Side-chain swaps in a minibinder against a cation efflux protein

The target was a cation efflux protein cytoplasmic domain-containing protein from Aeromicrobium sp. A1-2.

Target sequence: MLDGVDPALVDEAEIALNDTPGVIGDDSLQLRWIGHQLHAEPSVQVDGTLDLQAAHAIAHEAQDRLCHHVPKLTEVTVHVGPPAAQDG

Starting minibinder, 67 residues: MPISLSKPNLTTLDFIAIFRERIDVSPAMDARVRRMAIRLFKRYKRLKLSASELEALFNRGVAILQQ

Here is the predicted structure of the unmutated complex.
């Protein structure tokens, strides 16, 4: 059993996440196998002035795109937050 | 036909298509093109580049991929 995930699948996930309207960027996302299914908990950056409903809508769309475009990815939790100003 | 670099709301898939228009992409090179497109798209989103600045970024990407 491989420890890692096929880099092509990671690339597909990055594309789906970053092409989601409202996603400004992401931290490097990781996929992991749990049994025969992939799981992901990516963190994305969205406009910090959005209300919670708008931010949740972006996260939901990102989750839908990830599950649609990445084979065997069945459990996705997208975490949203503003751009990391205190890191820059 | 070529995707315009002045098109609003370019996507990562647009970036991949642009590289495929400019480079004869073999199956062996496909992963490199995809990774370059992802990297450049993240910079594009962060920097709000003009079309000419974006063209320069693509030219550098093509040069790297052809080395």
């Amino acid at each position: 059993m491989l420890d890692g995930v096929d880099p092509a699948l990671v690339d597909e996930a990055e594309i789906a996440l970053n092409d989601t309207p409202g996603v400004i960027g992401d931290d490097s996302l990781q996929l992991r196998w749990i049994g025969h299914q992939l799981h992901a908990e990516p963190s994305v950056q969205v406009d910090g002035t959005l209300d919670l409903q708008a931010a949740h809508a972006i996260a939901h769309e990102a989750q839908d795109r990830l599950c649609h475009h990445v084979p065997k990815l069945t459990e996705v939790t997208v975490h949203v937050g503003p751009p990391a100003a205190q890191d820059g | 036909m070529p995707i315009s670099l002045s098109k609003p709301n370019l996507t990562t898939l647009d970036f991949i298509a642009i590289f495929r228009e400019r480079i004869d992409v073999s199956p062996a090179m496909d992963a490199r093109v995809r990774r370059m497109a992802i990297r450049l798209f993240k910079r594009y989103k962060r920097l709000k580049l003009s079309a000419s600045e974006l063209e320069a970024l693509f030219n550098r990407g093509v040069a790297i991929l052809q080395q």

The site centred on a target helix carrying acidic Asp11, Glu12, Glu14 and Asp19 around hydrophobic Ile15 and polar Asn18, with Ile24 and Asp26 on a nearby strand. In the starting binder, Thr12 and Leu13 of helix 1 met target Ile15 and Asp19, while helix 2 presented Arg34, Arg35, Ile38, Phe41, Lys42 and Lys45. Each variant was built on the incumbent, the best design up to that point. All structures and changes in binding were computed, not measured.

Variant 1. Change: R34A with K42L, both in helix 2. Predicted verdict: strongly destabilizing for binding. Binder Arg34 had lain against target Asp11 and Ile15 and formed a salt bridge to Asp11, while Lys42 had bridged to Glu14 and Asp26. The variant could not be placed reliably on the target. Lost charge pairing was a likely cause, though neither swap could be blamed individually.

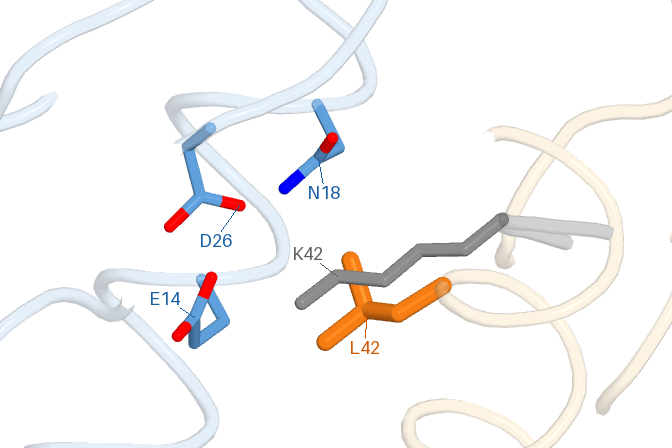
K42L near target Glu14, Asn18 and Asp26, with the old side chain gray, the new one orange and target residues blue. These views use one predicted model apiece and draw its polar contacts as dashes; the text goes by what most predictions agree on, which may be fewer bonds.

Variant 2. The T12N variant was predicted to bind far less tightly than the incumbent. Binder Thr12 had rested on target Ile15 and hydrogen-bonded to Asp19 through both backbone and side chain. No dependable pose emerged with asparagine, which is also polar but lacks threonine's branched shape and may have fitted this spot poorly.

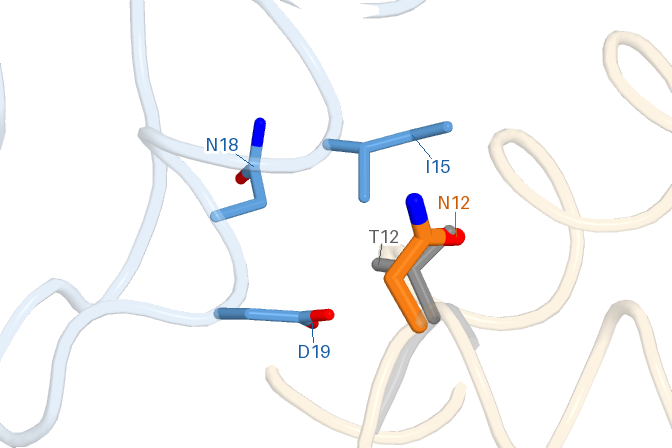
T12N laid onto the earlier design's pose, beside target Ile15, Asn18 and Asp19.

Variant 3. Against the target, R35K with R46L made for a worse predicted binder. On helix 2, Arg35 had paired with target Asp11, and Arg46 had only grazed Asp26 and Gln45. Lysine kept the charge with shorter reach, while leucine removed a charge facing an acidic surface. Either could have mattered, and the resulting pose was too uncertain to interpret.

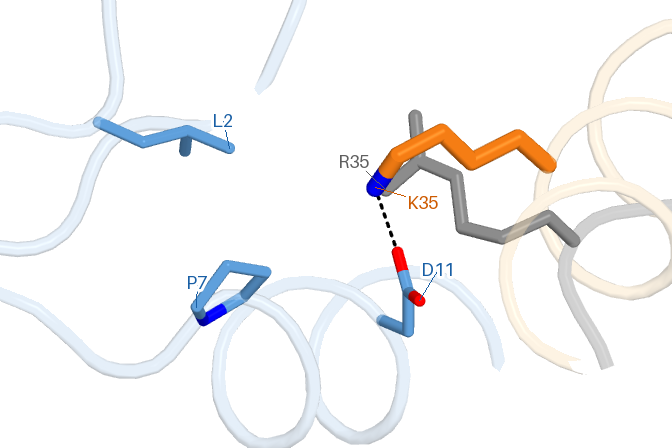
R35K with target Leu2, Pro7 and Asp11.

Variant 4. According to the prediction, L13R bound the target better than the incumbent. Binder Leu13 had touched target Ile15 and made a backbone hydrogen bond to Asp19. Arginine kept the Ile15 contact and formed salt bridges to Glu12 and Asp19, suggesting that a long aliphatic stem with a charged tip suited a hydrophobic patch ringed by acids. L13R was carried forward.

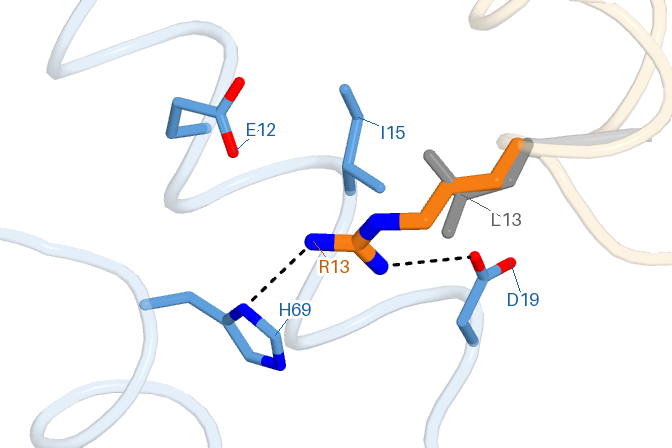
L13R among target Glu12, Ile15, Asp19 and His69.

Variant 5. The K42R variant was expected to bind worse than the new incumbent. Binder Lys42 had formed salt bridges to target Glu14 and Asp26 and, in this design, leaned on Asn18. Arginine retained the bridges but not the Asn18 contact. Charge alone apparently was not enough, and the broad guanidinium group may have fitted less well.

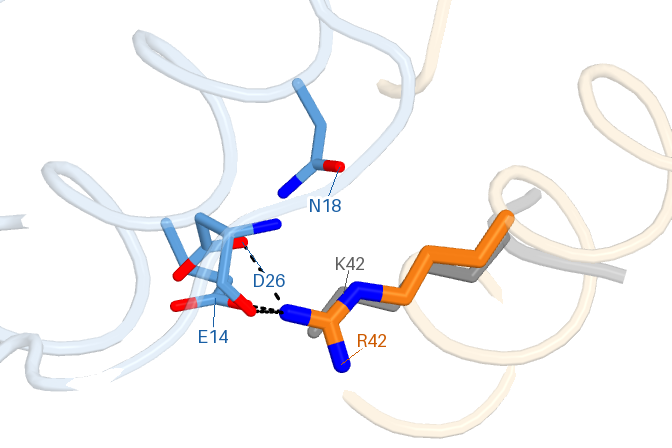
K42R with target Glu14, Asn18 and Asp26.

Variant 6. Change: L47N, in a binder loop. Predicted verdict: stabilizing for binding. Neither leucine nor asparagine made lasting contact with the target. Elsewhere, binder Ile16 settled against target Ile15, while binder Arg34 left Ile15 and binder Phe41 left Asn18. These indirect shifts did not clearly explain the gain. The incumbent now carried L13R and L47N.

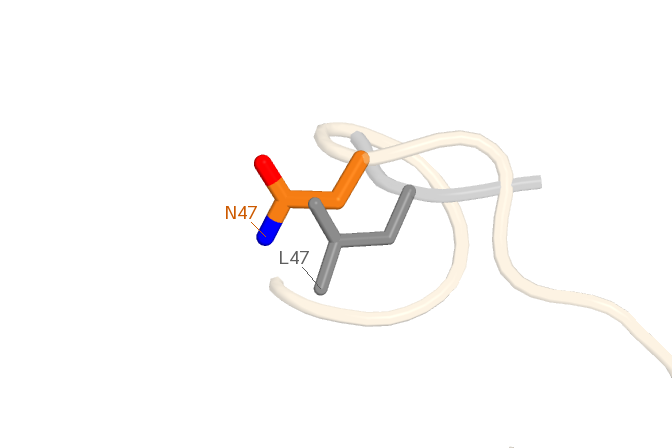
L47N, with the old binder laid onto the new pose and no target residue close enough to draw.

Variant 7. K42R, repeated on this incumbent, was predicted to bind far less tightly. The binder adopted a different pose, in which Arg42 still paired with target Glu14 but lost Asp26 and hydrogen-bonded to the backbone of Leu29. Arginine had now fallen short in two backgrounds, which pointed to a preference for lysine's shape as well as its charge.

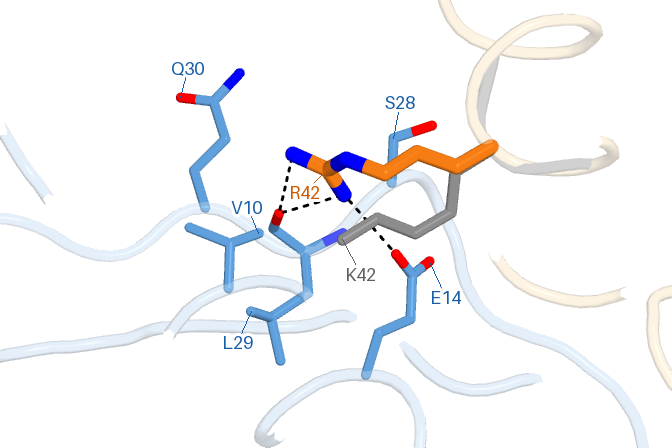
K42R near target Val10, Glu14, Ser28, Leu29 and Gln30, with the old binder laid onto the new pose.

Variant 8. Together, R13I and I38L made for a much worse binder in the model. Binder Ile13 preserved the contacts with target Ile15 and Asp19 but could not replace arginine's salt bridge to Glu12. Binder Leu38 touched Glu14, Ile15 and Asn18, where isoleucine had touched Asp11 and Ile15. The pose shifted, parting binder Arg34 from Asp11 and binder Ile16 from Ile15. The lost salt bridges plausibly contributed, but the swaps were not tested separately.

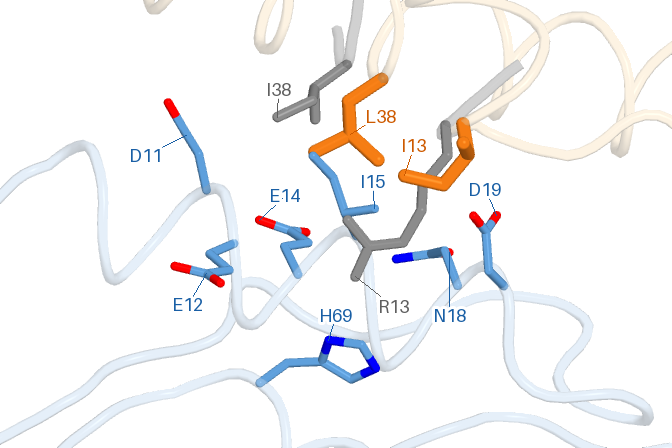
R13I and I38L with target Asp11, Glu12, Glu14, Ile15, Asn18, Asp19 and His69.

Variant 9. By the prediction, P8G bound far worse than the incumbent. This binder loop position had no persistent target contact before or after. Binder Phe41 and Lys45 gained packing against target Asn18 and Ile24 respectively, which did not account for the drop. Exchanging rigid proline for flexible glycine may have loosened the approach to helix 1.

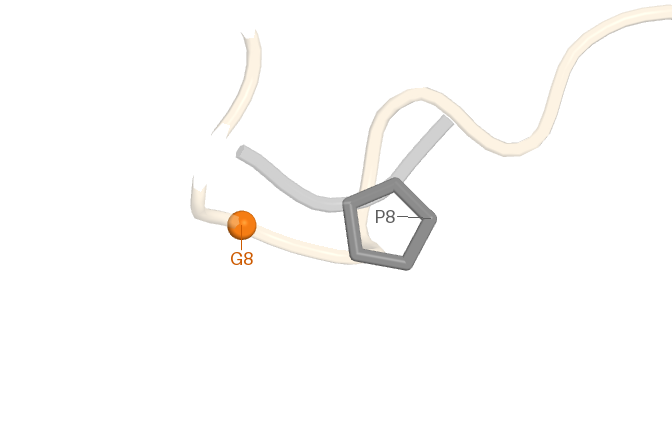
P8G, with no target residue near enough to be drawn.

Variant 10. The T12A variant was expected to bind much worse. Alanine still touched target Ile15 and kept its backbone hydrogen bond to Asp19, but the hydroxyl's bond was gone, as was the backbone bond from binder Arg13 to Asp19. Binder Phe41 also returned to target Asn18. In this setting, a weaker hold on Asp19 seemed a reasonable explanation.

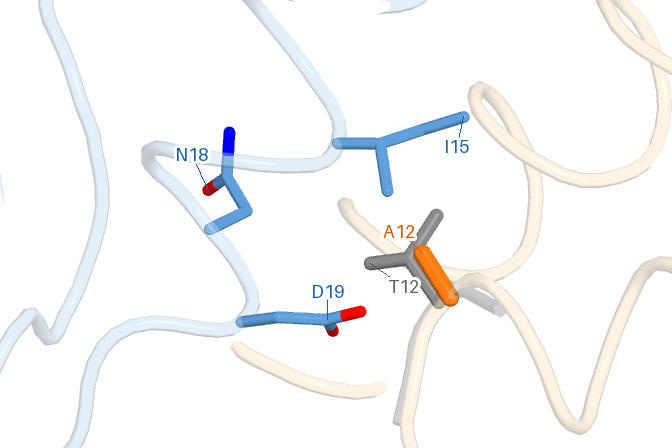
T12A beside target Ile15, Asn18 and Asp19.

Variant 11. Change: R35N, in helix 2. Predicted verdict: destabilizing for binding. The salt bridge from binder Arg35 to target Asp11 became a hydrogen bond from a shorter, neutral side chain. The partner stayed the same, so the cost probably lay in the missing charge or reach.

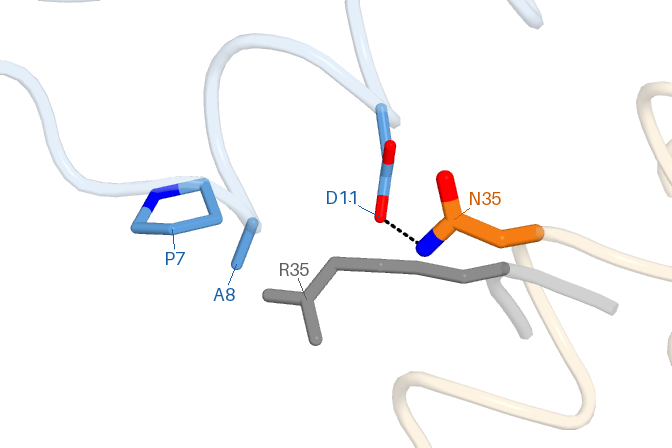
R35N with target Pro7, Ala8 and Asp11.

Variant 12. The K45V variant was computed to bind less tightly than the incumbent. Binder Lys45 had donated hydrogen bonds to the target backbone at Asn18 and Val23. Valine's side chain cannot do this, and its packing against Ile24 apparently did not compensate. Binder Ile16 also lost target Ile15, while binder Phe41 regained Asn18.

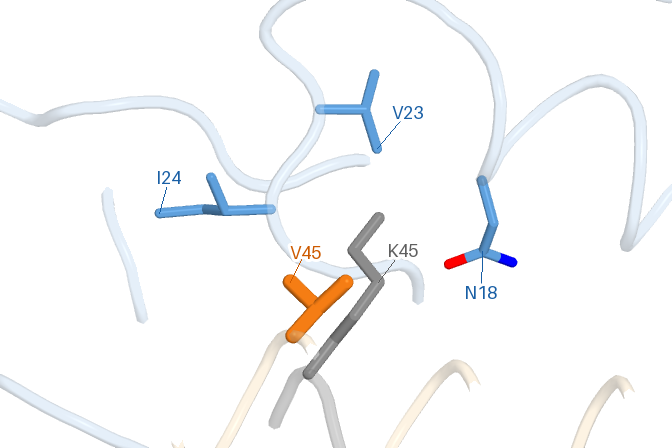
K45V near target Asn18, Val23 and Ile24.

Variant 13. T12N, now on the incumbent carrying L13R and L47N, again made for a far worse predicted binder. Threonine's contacts with target Ile15 and Asp19 gave way to a complex with no trustworthy pose. The agreement with variant 2 suggested a local misfit of the larger amide side chain.

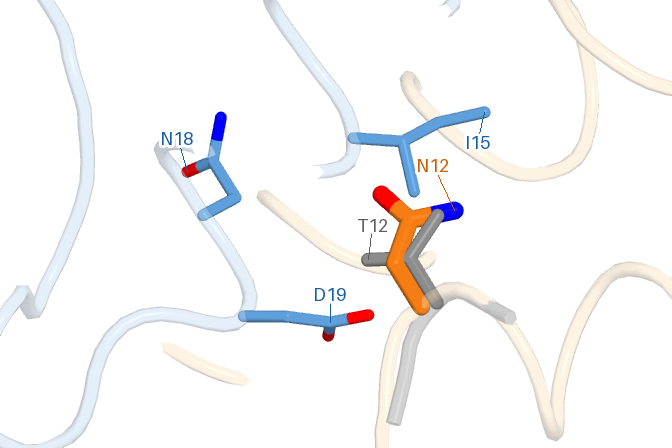
T12N with target Ile15, Asn18 and Asp19.

Variant 14. According to the prediction, K42I bound far worse than the incumbent. Isoleucine lay against target Glu14 and Asn18 but gave up lysine's salt bridges to Glu14 and Asp26. As a lone swap, it supported what variant 1 could only suggest: hydrophobic packing was a poor substitute for lysine between these acids.

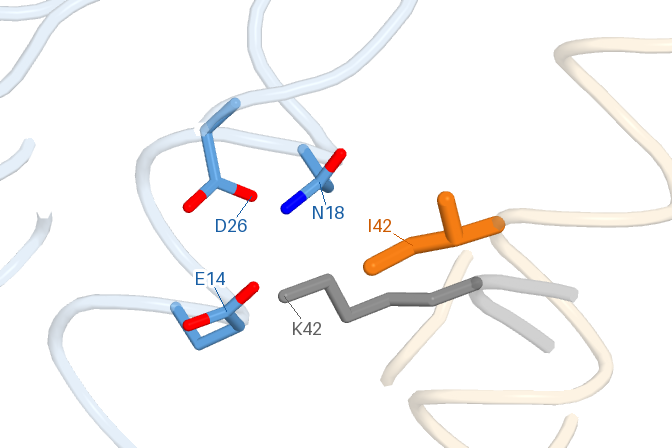
K42I beside target Glu14, Asn18 and Asp26.

Variant 15. The variant combining R34F and R35E was expected to bind much worse. Both binder arginines had formed salt bridges to target Asp11, and Arg34 had also touched Ala8. No convincing pose remained. Removing both positive charges and placing an acid near Asp11 probably turned attraction into repulsion, although each swap's share was unknown.

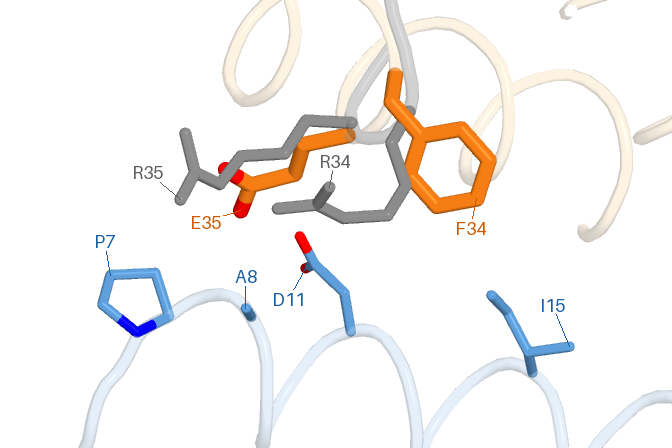
R34F and R35E laid onto the earlier design's pose, with target Pro7, Ala8, Asp11 and Ile15.

Variant 16. Change: I38F, in helix 2. Predicted verdict: strongly destabilizing for binding. Binder Ile38 had nestled against target Asp11 and Ile15 in the middle of the interface. With phenylalanine, the binder found no reliable placement, perhaps because the ring was too bulky to sit between the helices.

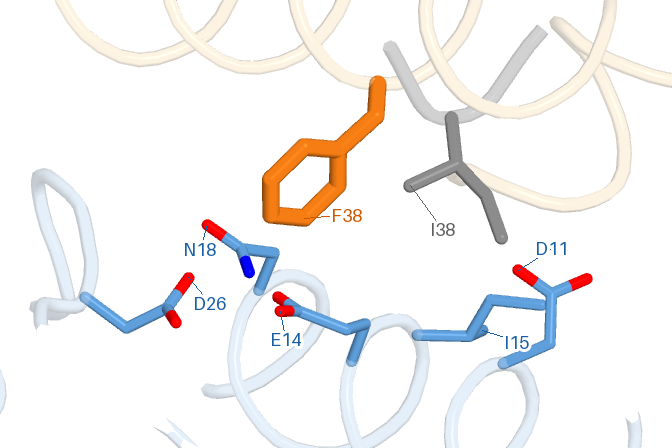
I38F among target Asp11, Glu14, Ile15, Asn18 and Asp26.

Variant 17. The variant combining T12A and F41V was predicted to bind more tightly than the incumbent. Binder Ala12 kept the Ile15 contact and the backbone bond to target Asp19. Val41 only brushed target Asn18 and Asp19, where Phe41 had held no consistent contact. Binder Arg34 regained Ile15 as Ile16 lost it, and binder Lys45 and Arg46 gained hydrogen bonds to the target backbone at Thr20 and Ile24 respectively. Since T12A alone had fared far worse on the same incumbent, F41V made the difference in the alanine background, possibly by letting helix 2 settle closer. F41V was never tried alone. Both swaps were kept.

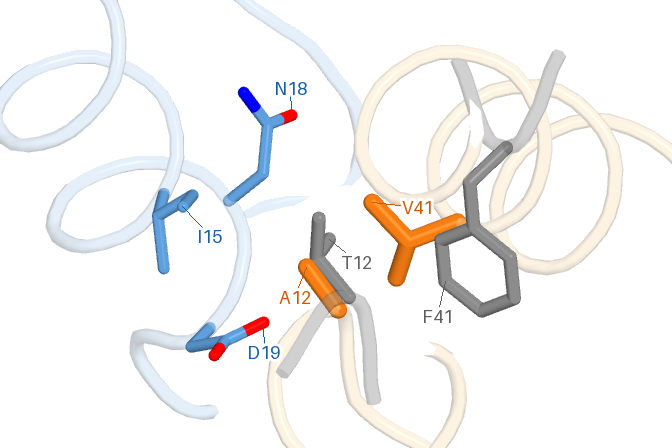
T12A and F41V with target Ile15, Asn18 and Asp19.

Variant 17 was the best design overall, carrying T12A, L13R, F41V and L47N. It was predicted to bind far better than the starting design, with a confidently modelled interface.

Final sequence: MPISLSKPNLTARDFIAIFRERIDVSPAMDARVRRMAIRLVKRYKRNKLSASELEALFNRGVAILQQ

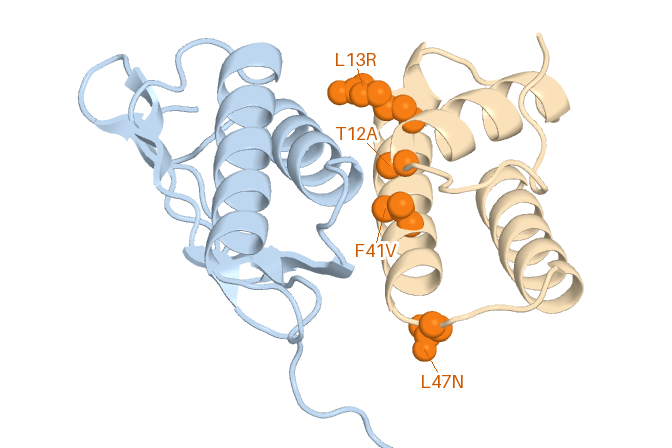
The whole final complex, with the target pale blue, the binder pale orange and the side chains changed by T12A, L13R, F41V and L47N as orange spheres.

The predictions favored a binder that covered target Ile15 and met the surrounding acids with positive charge. On helix 1, this meant arginine at position 13, reaching target Glu12 and His69, and a small residue at 12, with both backbones bonded to Asp19. On helix 2, it meant arginines at 34 and 35 for target Asp11, isoleucine at 38 against Ile15, lysine at 42 between Glu14 and Asp26, and lysine at 45 to reach the target backbone, joined there by binder Arg46. Away from the contacts, proline at 8 and asparagine at 47 were preferred.

The predictions disfavored neutral replacements for the interface lysines and arginines, even arginine in place of Lys42, an aromatic ring at 38, asparagine at 12 and glycine at 8. Alanine at 12 was favored only alongside the smaller valine at 41, so those two binder positions were best judged together.